Interviewer: The target is a polyketide cyclase/dehydrase/lipid transport protein from Actinomycetes.

Target sequence: MTRDSRHISVTIERPAADVYTYAADPSNLPQWAAGLANSAVEFDDGEWVAESPMGRVRVSFARRNDFGVLDHTVTLPSGESVFNPLRVISYGDSCEVVFTVRRRPSMTEAEFDSDADAVSRDLASLKRRCEAH

Starting minibinder: SSSIFGPLTAERVARMTVEDLREIAERFLSWDLKHTTDPENLARLRRLRREFDGQPVTRETVKAIIRALADFYRENGYMIFFRYLRLLVN

Modelled complex:
Amino acid sequence: MTRDSRHISVTIERPAADVYTYAADPSNLPQWAAGLANSAVEFDDGEWVAESPMGRVRVSFARRNDFGVLDHTVTLPSGESVFNPLRVISYGDSCEVVFTVRRRPSMTEAEFDSDADAVSRDLASLKRRCEAH
Amino acid sequence: SSSIFGPLTAERVARMTVEDLREIAERFLSWDLKHTTDPENLARLRRLRREFDGQPVTRETVKAIIRALADFYRENGYMIFFRYLRLLVN
Repeated sequence: MTRDSRHISVTIERPAADVYTYAADPSNLPQWAAGLANSAVEFDDGEWVAESPMGRVRVSFARRNDFGVLDHTVTLPSGESVFNPLRVISYGDSCEVVFTVRRRPSMTEAEFDSDADAVSRDLASLKRRCEAH
Repeated sequence: SSSIFGPLTAERVARMTVEDLREIAERFLSWDLKHTTDPENLARLRRLRREFDGQPVTRETVKAIIRALADFYRENGYMIFFRYLRLLVN
């Protein structure tokens, strides 16, 4: 039985605090993360939500902090949730951003690879966005 | 929420009717047609719409549409929706 994780990272040539501030705003997710089918993420009645073909999806981030923690949970209308560990790690005048992809028991290796590839593209987009500012 | 998108088990999938599957395919395809702006993706989705509307509604034809939608989502990085749709066609 294999439970497995991949830690996918990118180096961003900007201070960790700046990258954290940008990425911690859930309304910025559509600018770099493709996973919500191009839906805007908006604050509604105390929650961050996005519309989807399955209905309303909730996004919940870890409380703002000084430790670079951007862990967040995406909850589908079905009640299924996905926890995404995301960390901004200081590296001199730059930082490393690490996204942890977890293999669910039902995933094939090919599906896990596809998920990891999607995360790699998202992190590359985050890098481009942060470095253009 | 009381929708067709409740948790999927093998037993639940086996009990789903052709109409249940058709409704799921319709919800995803209609959403994608409404929210897709990329011209190549939109053209692909319009071809899929014509295929869906132009064939008899059977378990096989509807599952083929769901597989095409799943492939569309995987290729565009929408992995949450890809995984959901794959459970319907296994």

None of these binders has been made or tested, so all structures and binding effects are predictions.

What does D20E+I80A+Y84W+R86K do to the binder?

Designer: It is predicted to stabilize the complex, and this design becomes the parent for further mutations. The smaller A80 still meets target L76, W84 offers target M54 a broader ring, and K86 keeps the salt bridge to target E111. Position 20 makes no lasting contact, and binder R83 leaves target M107. Tryptophan may cover the methionine better, but its effect is not isolated.

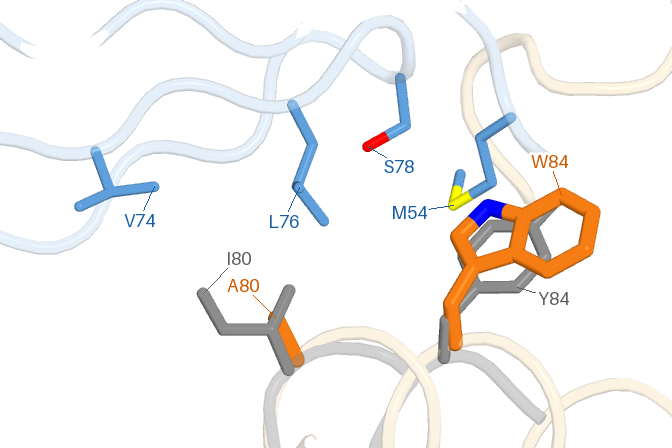
I80A and Y84W near target M54 and L76, with old side chains gray, new ones orange and target residues blue. In every panel, a dashed line is a polar contact in that particular model; a bond that most other predictions lack is treated as absent in the text.

Interviewer: How about F5Y+T36A+Y78H?

Designer: This is expected to be a weaker binder, so the parent stays. Binder Y5 still lies against target M54, and A36 still grazes target N38. Histidine at 78 trades tyrosine's hydrogen bond to target N38 for one to the target's A34 backbone. That exchange may be unfavorable, as may Y5's hydroxyl beside a nonpolar surface.

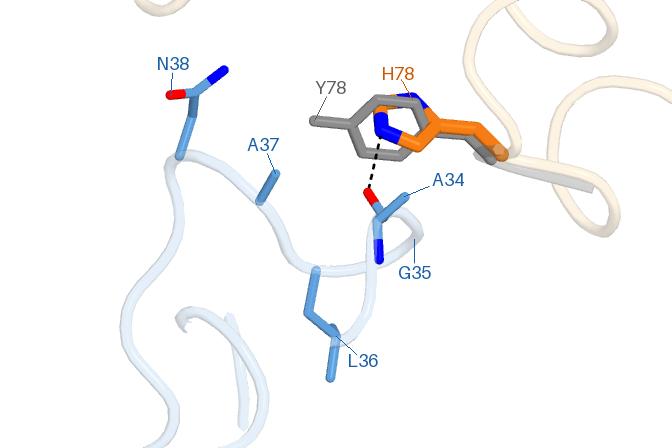
Y78H beside target A34, G35 and N38.

Interviewer: And S2I+F5Y+M79Y?

Designer: By the model, it is far less likely to bind, and it has no reliable placement. In the parent, S2 has no lasting contact, F5 meets target M54, and M79 rests along target S114, D115 and A118. A rigid ring may fit that helix less well than flexible methionine.

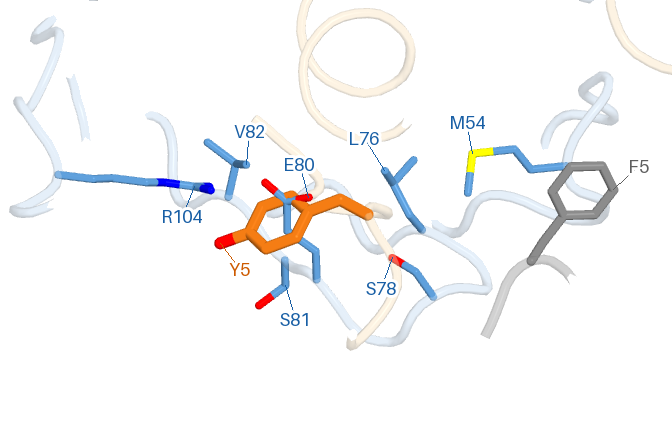
F5Y overlaid on the parent's pose, near target M54 and S78.

Interviewer: What happens with W31F+A80I+W84F?

Designer: It is predicted to be very damaging. Yet binder F31 still covers target E51, S52 and P53, F84 still meets target M54, and I80 reaches target V74 as well as L76. The contacts don't explain the drop, though smaller rings may bury less surface.

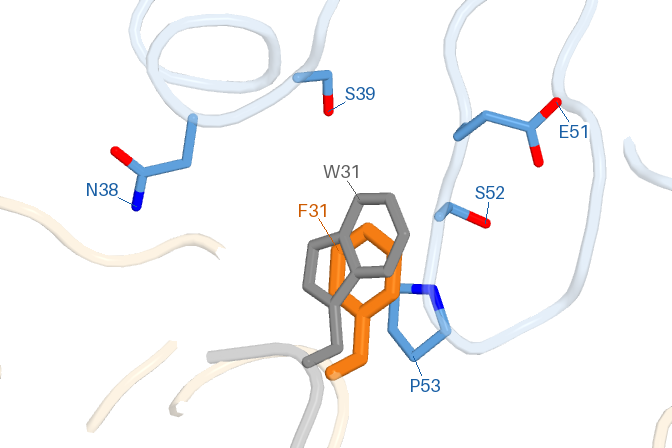
W31F beside target E51, S52 and P53.

Interviewer: What about S30T+D32N+Y78N?

Designer: That is predicted to be advantageous, and all three carry forward. Binder N78 gives up tyrosine's hydrogen bond to target N38 and bonds to the backbone of target G35, while binder R83 regains target M107. A short amide plausibly suits this loop's accessible backbone. Positions 30 and 32 have no persistent target contact, but could contribute indirectly.

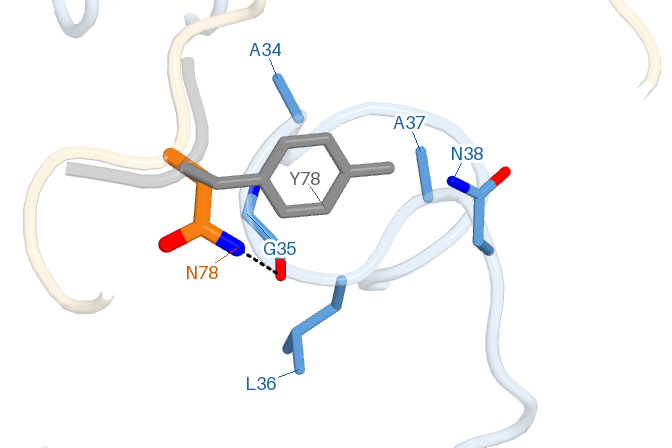
Y78N beside target G35, L36 and N38.

Interviewer: How does F28G+G77M+F81L+F82Q fare?

Designer: It is predicted to destabilize the complex severely, leaving the binder's position uncertain. The parent's F28 and F81 both cover target P53 and M54, and its F82 lies against target E111. Removing three rings probably strips away much of that packing, while M77 adds bulk where glycine skims the target.

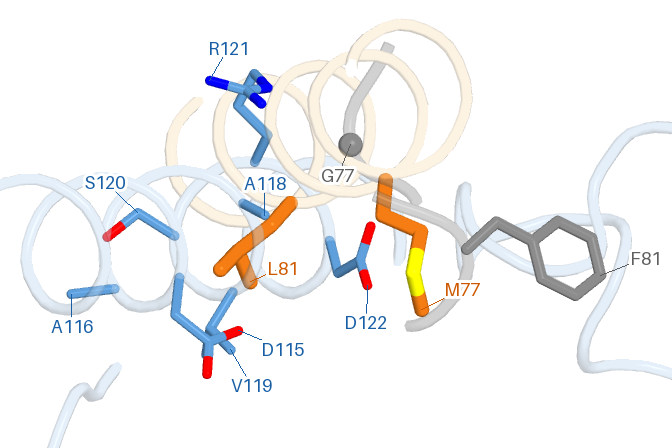
F81L and G77M overlaid on the parent's pose, with target D115, A118 and R121.

Interviewer: And G6N+A80R?

Designer: A much weaker binder is expected, with no dependable pose. The parent's G6 only brushes target S78, and its A80 sits against target L76. A long, charged arginine may be a poor neighbor for that leucine, although losing glycine could also strain the binder's loop.

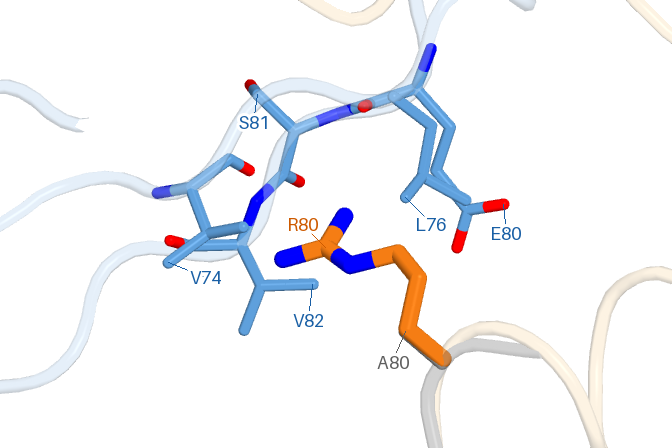
A80R overlaid on the parent's pose, near target V74, L76 and V82.

Interviewer: What does W31N+H35Y do?

Designer: It makes binding far less likely, by the model, and the binder docks differently. Tryptophan spans target E51, S52 and P53, whereas N31 keeps only P53 and hydrogen-bonds to the target's A34 backbone. Position 35 moves from the edge of target N38 to target M54, L76 and V82. These contacts apparently cannot replace the original arrangement.

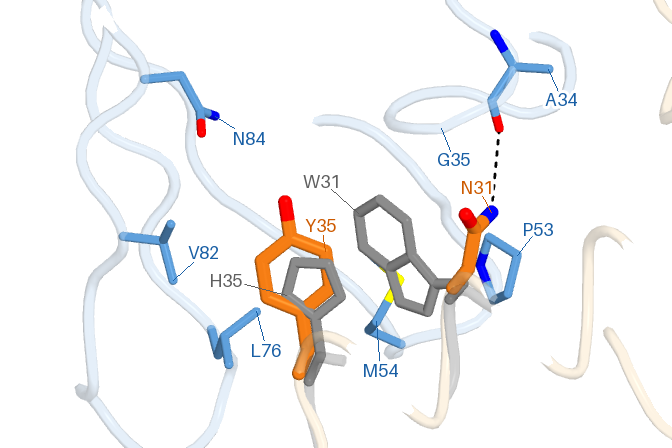
W31N and H35Y near target A34, P53 and M54, with the parent overlaid on the new pose.

Interviewer: How about T9S+E75D+L87Q?

Designer: This set is predicted to be highly damaging, and it changes the pose. Binder S9 gains a hydrogen bond to target E111, D75 loses glutamate's faint contact with target R121, and position 87 has no lasting contact either way. The contacts leave the size of the loss unexplained.

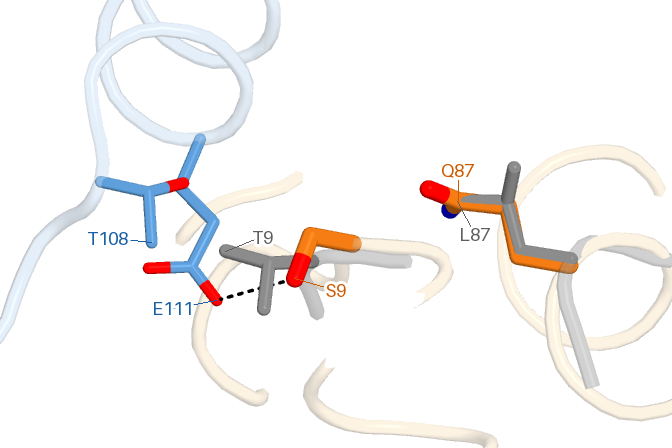
T9S and L87Q with target T108 and E111, the parent overlaid on the new pose.

Interviewer: And W31P+G77W+N78S?

Designer: The complex is predicted to be greatly destabilized, with no trustworthy pose. P31 removes the ring covering target E51 through P53 and probably disrupts the binder's second helix. W77 may crowd the interface, and the shorter S78 may miss the backbone of target G35.

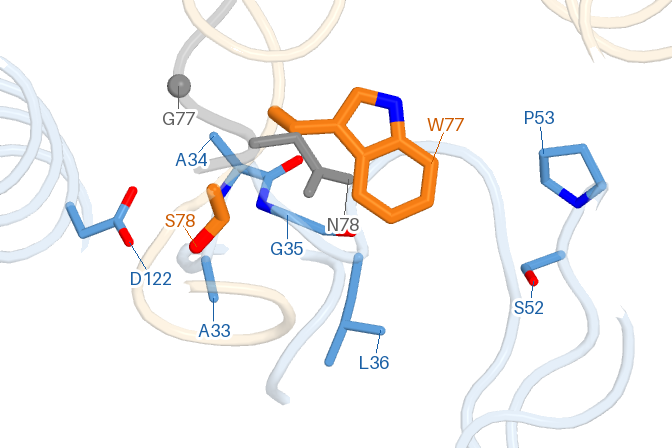
G77W and N78S overlaid on the parent's pose, near target A34, G35 and L36.

Interviewer: What comes of F28M+F81S+R83Y+K86T?

Designer: It is expected to bind far more weakly, and its placement is unresolved. It removes two rings from target P53 and M54, along with the charges that pair binder R83 with target D115 and binder K86 with target E111. Either loss could be responsible.

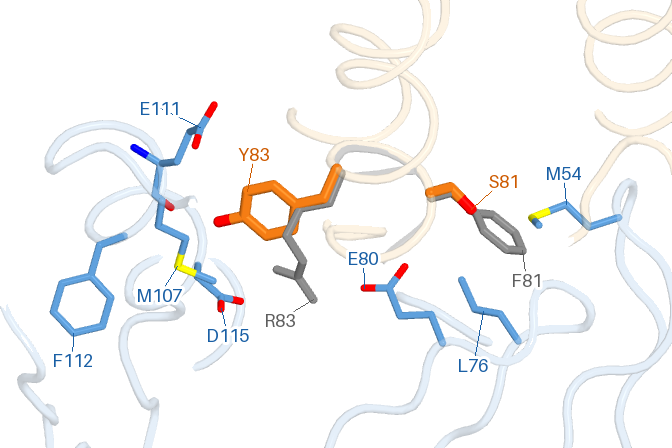
F81S and R83Y overlaid on the parent's pose, near target M54, L76 and D115.

Interviewer: What about F72L+V89T?

Designer: This is expected to be a stronger binder, and it becomes the parent. L72 lightly touches target L36, where phenylalanine has no lasting contact, and position 89 has none before or after. The pose shifts: binder N32 meets target L36, and binder T36 and H35 hydrogen-bond to the backbones of target L36 and N38, respectively. Hydrogen bonds to target S78 and G35 disappear, as does binder M79's contact with target S114. The benefit may come from seating the binder better around target L36.

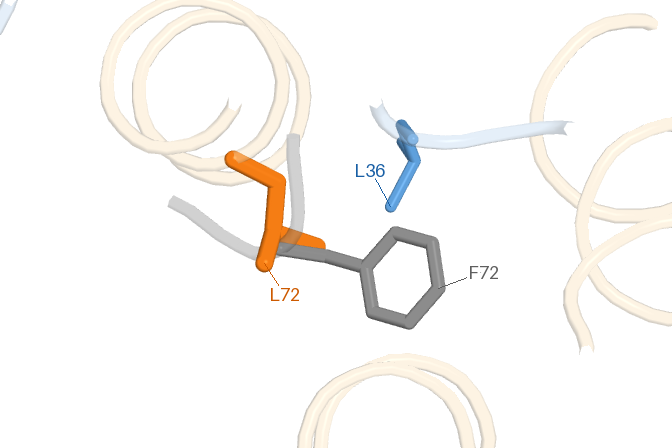
F72L beside target L36.

Interviewer: How does F5I+F28M+L72A compare?

Designer: By the model, it is much less likely to bind, and no convincing pose emerges. The parent's F5 and F28 both press against target P53 and M54. Their replacements are still hydrophobic, which suggests that ring shape matters, but A72 might also leave a cavity near target L36.

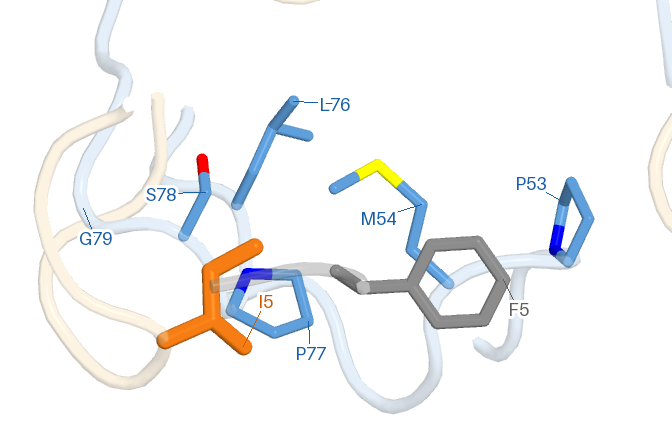
F5I overlaid on the parent's pose, near target P53 and M54.

Interviewer: And R27E+R74Q?

Designer: The pair is predicted to destabilize the complex. Binder E27 contacts target P53 more fully than arginine does, but Q74 loses the contact with target E111 and the hydrogen bond to target S114, though it still touches that serine. Hydrogen bonds to the backbones of target N38 and S81 also vanish. Removing positive charge beside an acidic helix may contribute.

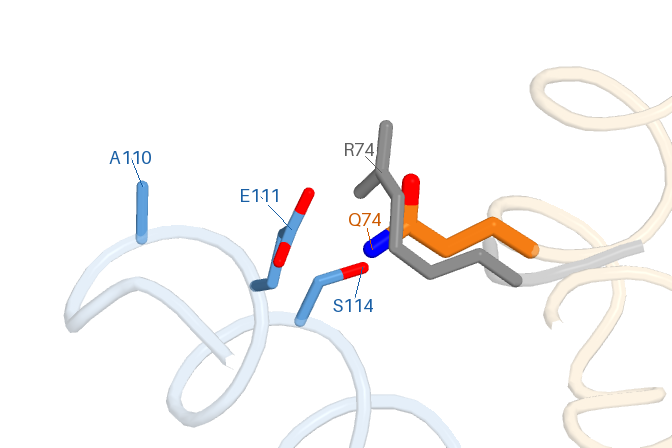
R74Q beside target A110, E111 and S114.

Interviewer: What happens with Y73E+R74Y?

Designer: It is predicted to be severely damaging. Binder Y74 keeps a hydrogen bond to target S114 but leaves E111, and binder E73 loses tyrosine's contact with target L36. As the pose shifts, some contacts form elsewhere, but binder N32 also leaves that leucine and H35 loses its backbone bond to target N38. Uncovering the leucine is a plausible cost.

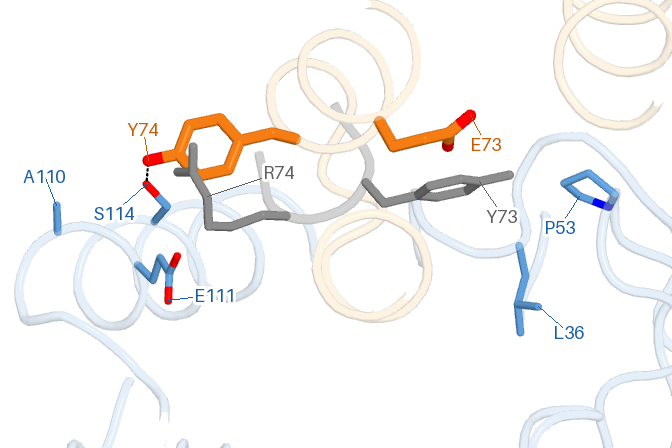
Y73E and R74Y near target L36, E111 and S114.

Interviewer: And F5M+N32V+K86N?

Designer: Expect a far weaker binder, with no settled placement. In the parent, F5 covers target P53 and M54, N32 meets target L36, and K86 bonds to target E111 and the S106 backbone. Neutral asparagine cannot keep lysine's salt bridge, though any of the three mutations could matter.

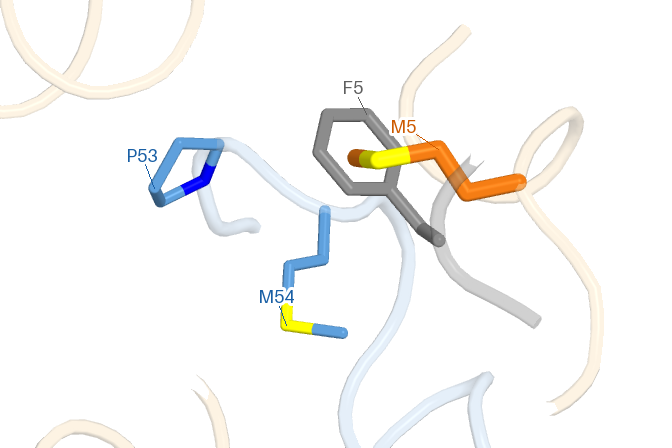
F5M overlaid on the parent's pose, near target P53 and M54.

Interviewer: Which design is best overall, and what does this target want?

Designer: The best carries D20E+S30T+D32N+F72L+Y78N+I80A+Y84W+R86K+V89T. It is expected to be a much stronger binder than the start, and its interface is predicted with confidence.

Final sequence: SSSIFGPLTAERVARMTVEELREIAERFLTWNLKHTTDPENLARLRRLRREFDGQPVTRETVKAIIRALADLYRENGNMAFFRWLKLLTN

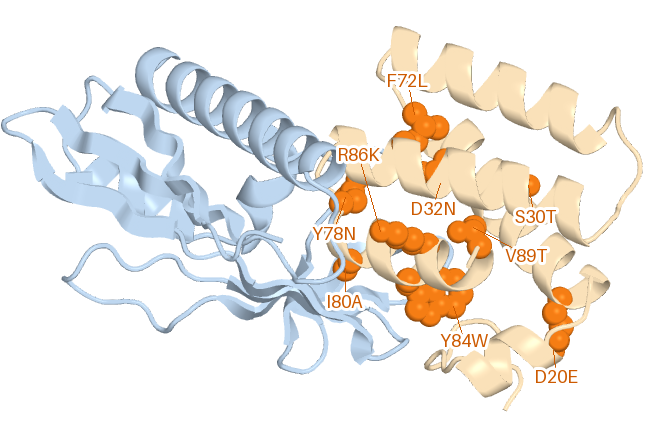
The whole final complex, with the target pale blue, the binder pale orange and side chains that differ from the start as orange spheres.

Designer: The predictions favor aromatic rings at binder F5, F28, W31, F81 and W84 around the target's E51 to M54 stretch, with a small A80 against target L76. They favor enclosing target L36 with binder N32, L72 and Y73, while binder H35, T36 and a compact, polar N78 bond to that loop's backbone. Along the target's E111 to D115 helix, they prefer positive R74 and K86, flexible M79 and aromatic F82 on the binder, with binder R83 pairing with target E80 nearby.

They disfavor shrinking the rings around target P53 and M54, adding bulk at binder G77, placing charge at binder 73 or 80, and removing the interface's positive charges. Because every design changes several residues at once, each single-position preference remains an inference.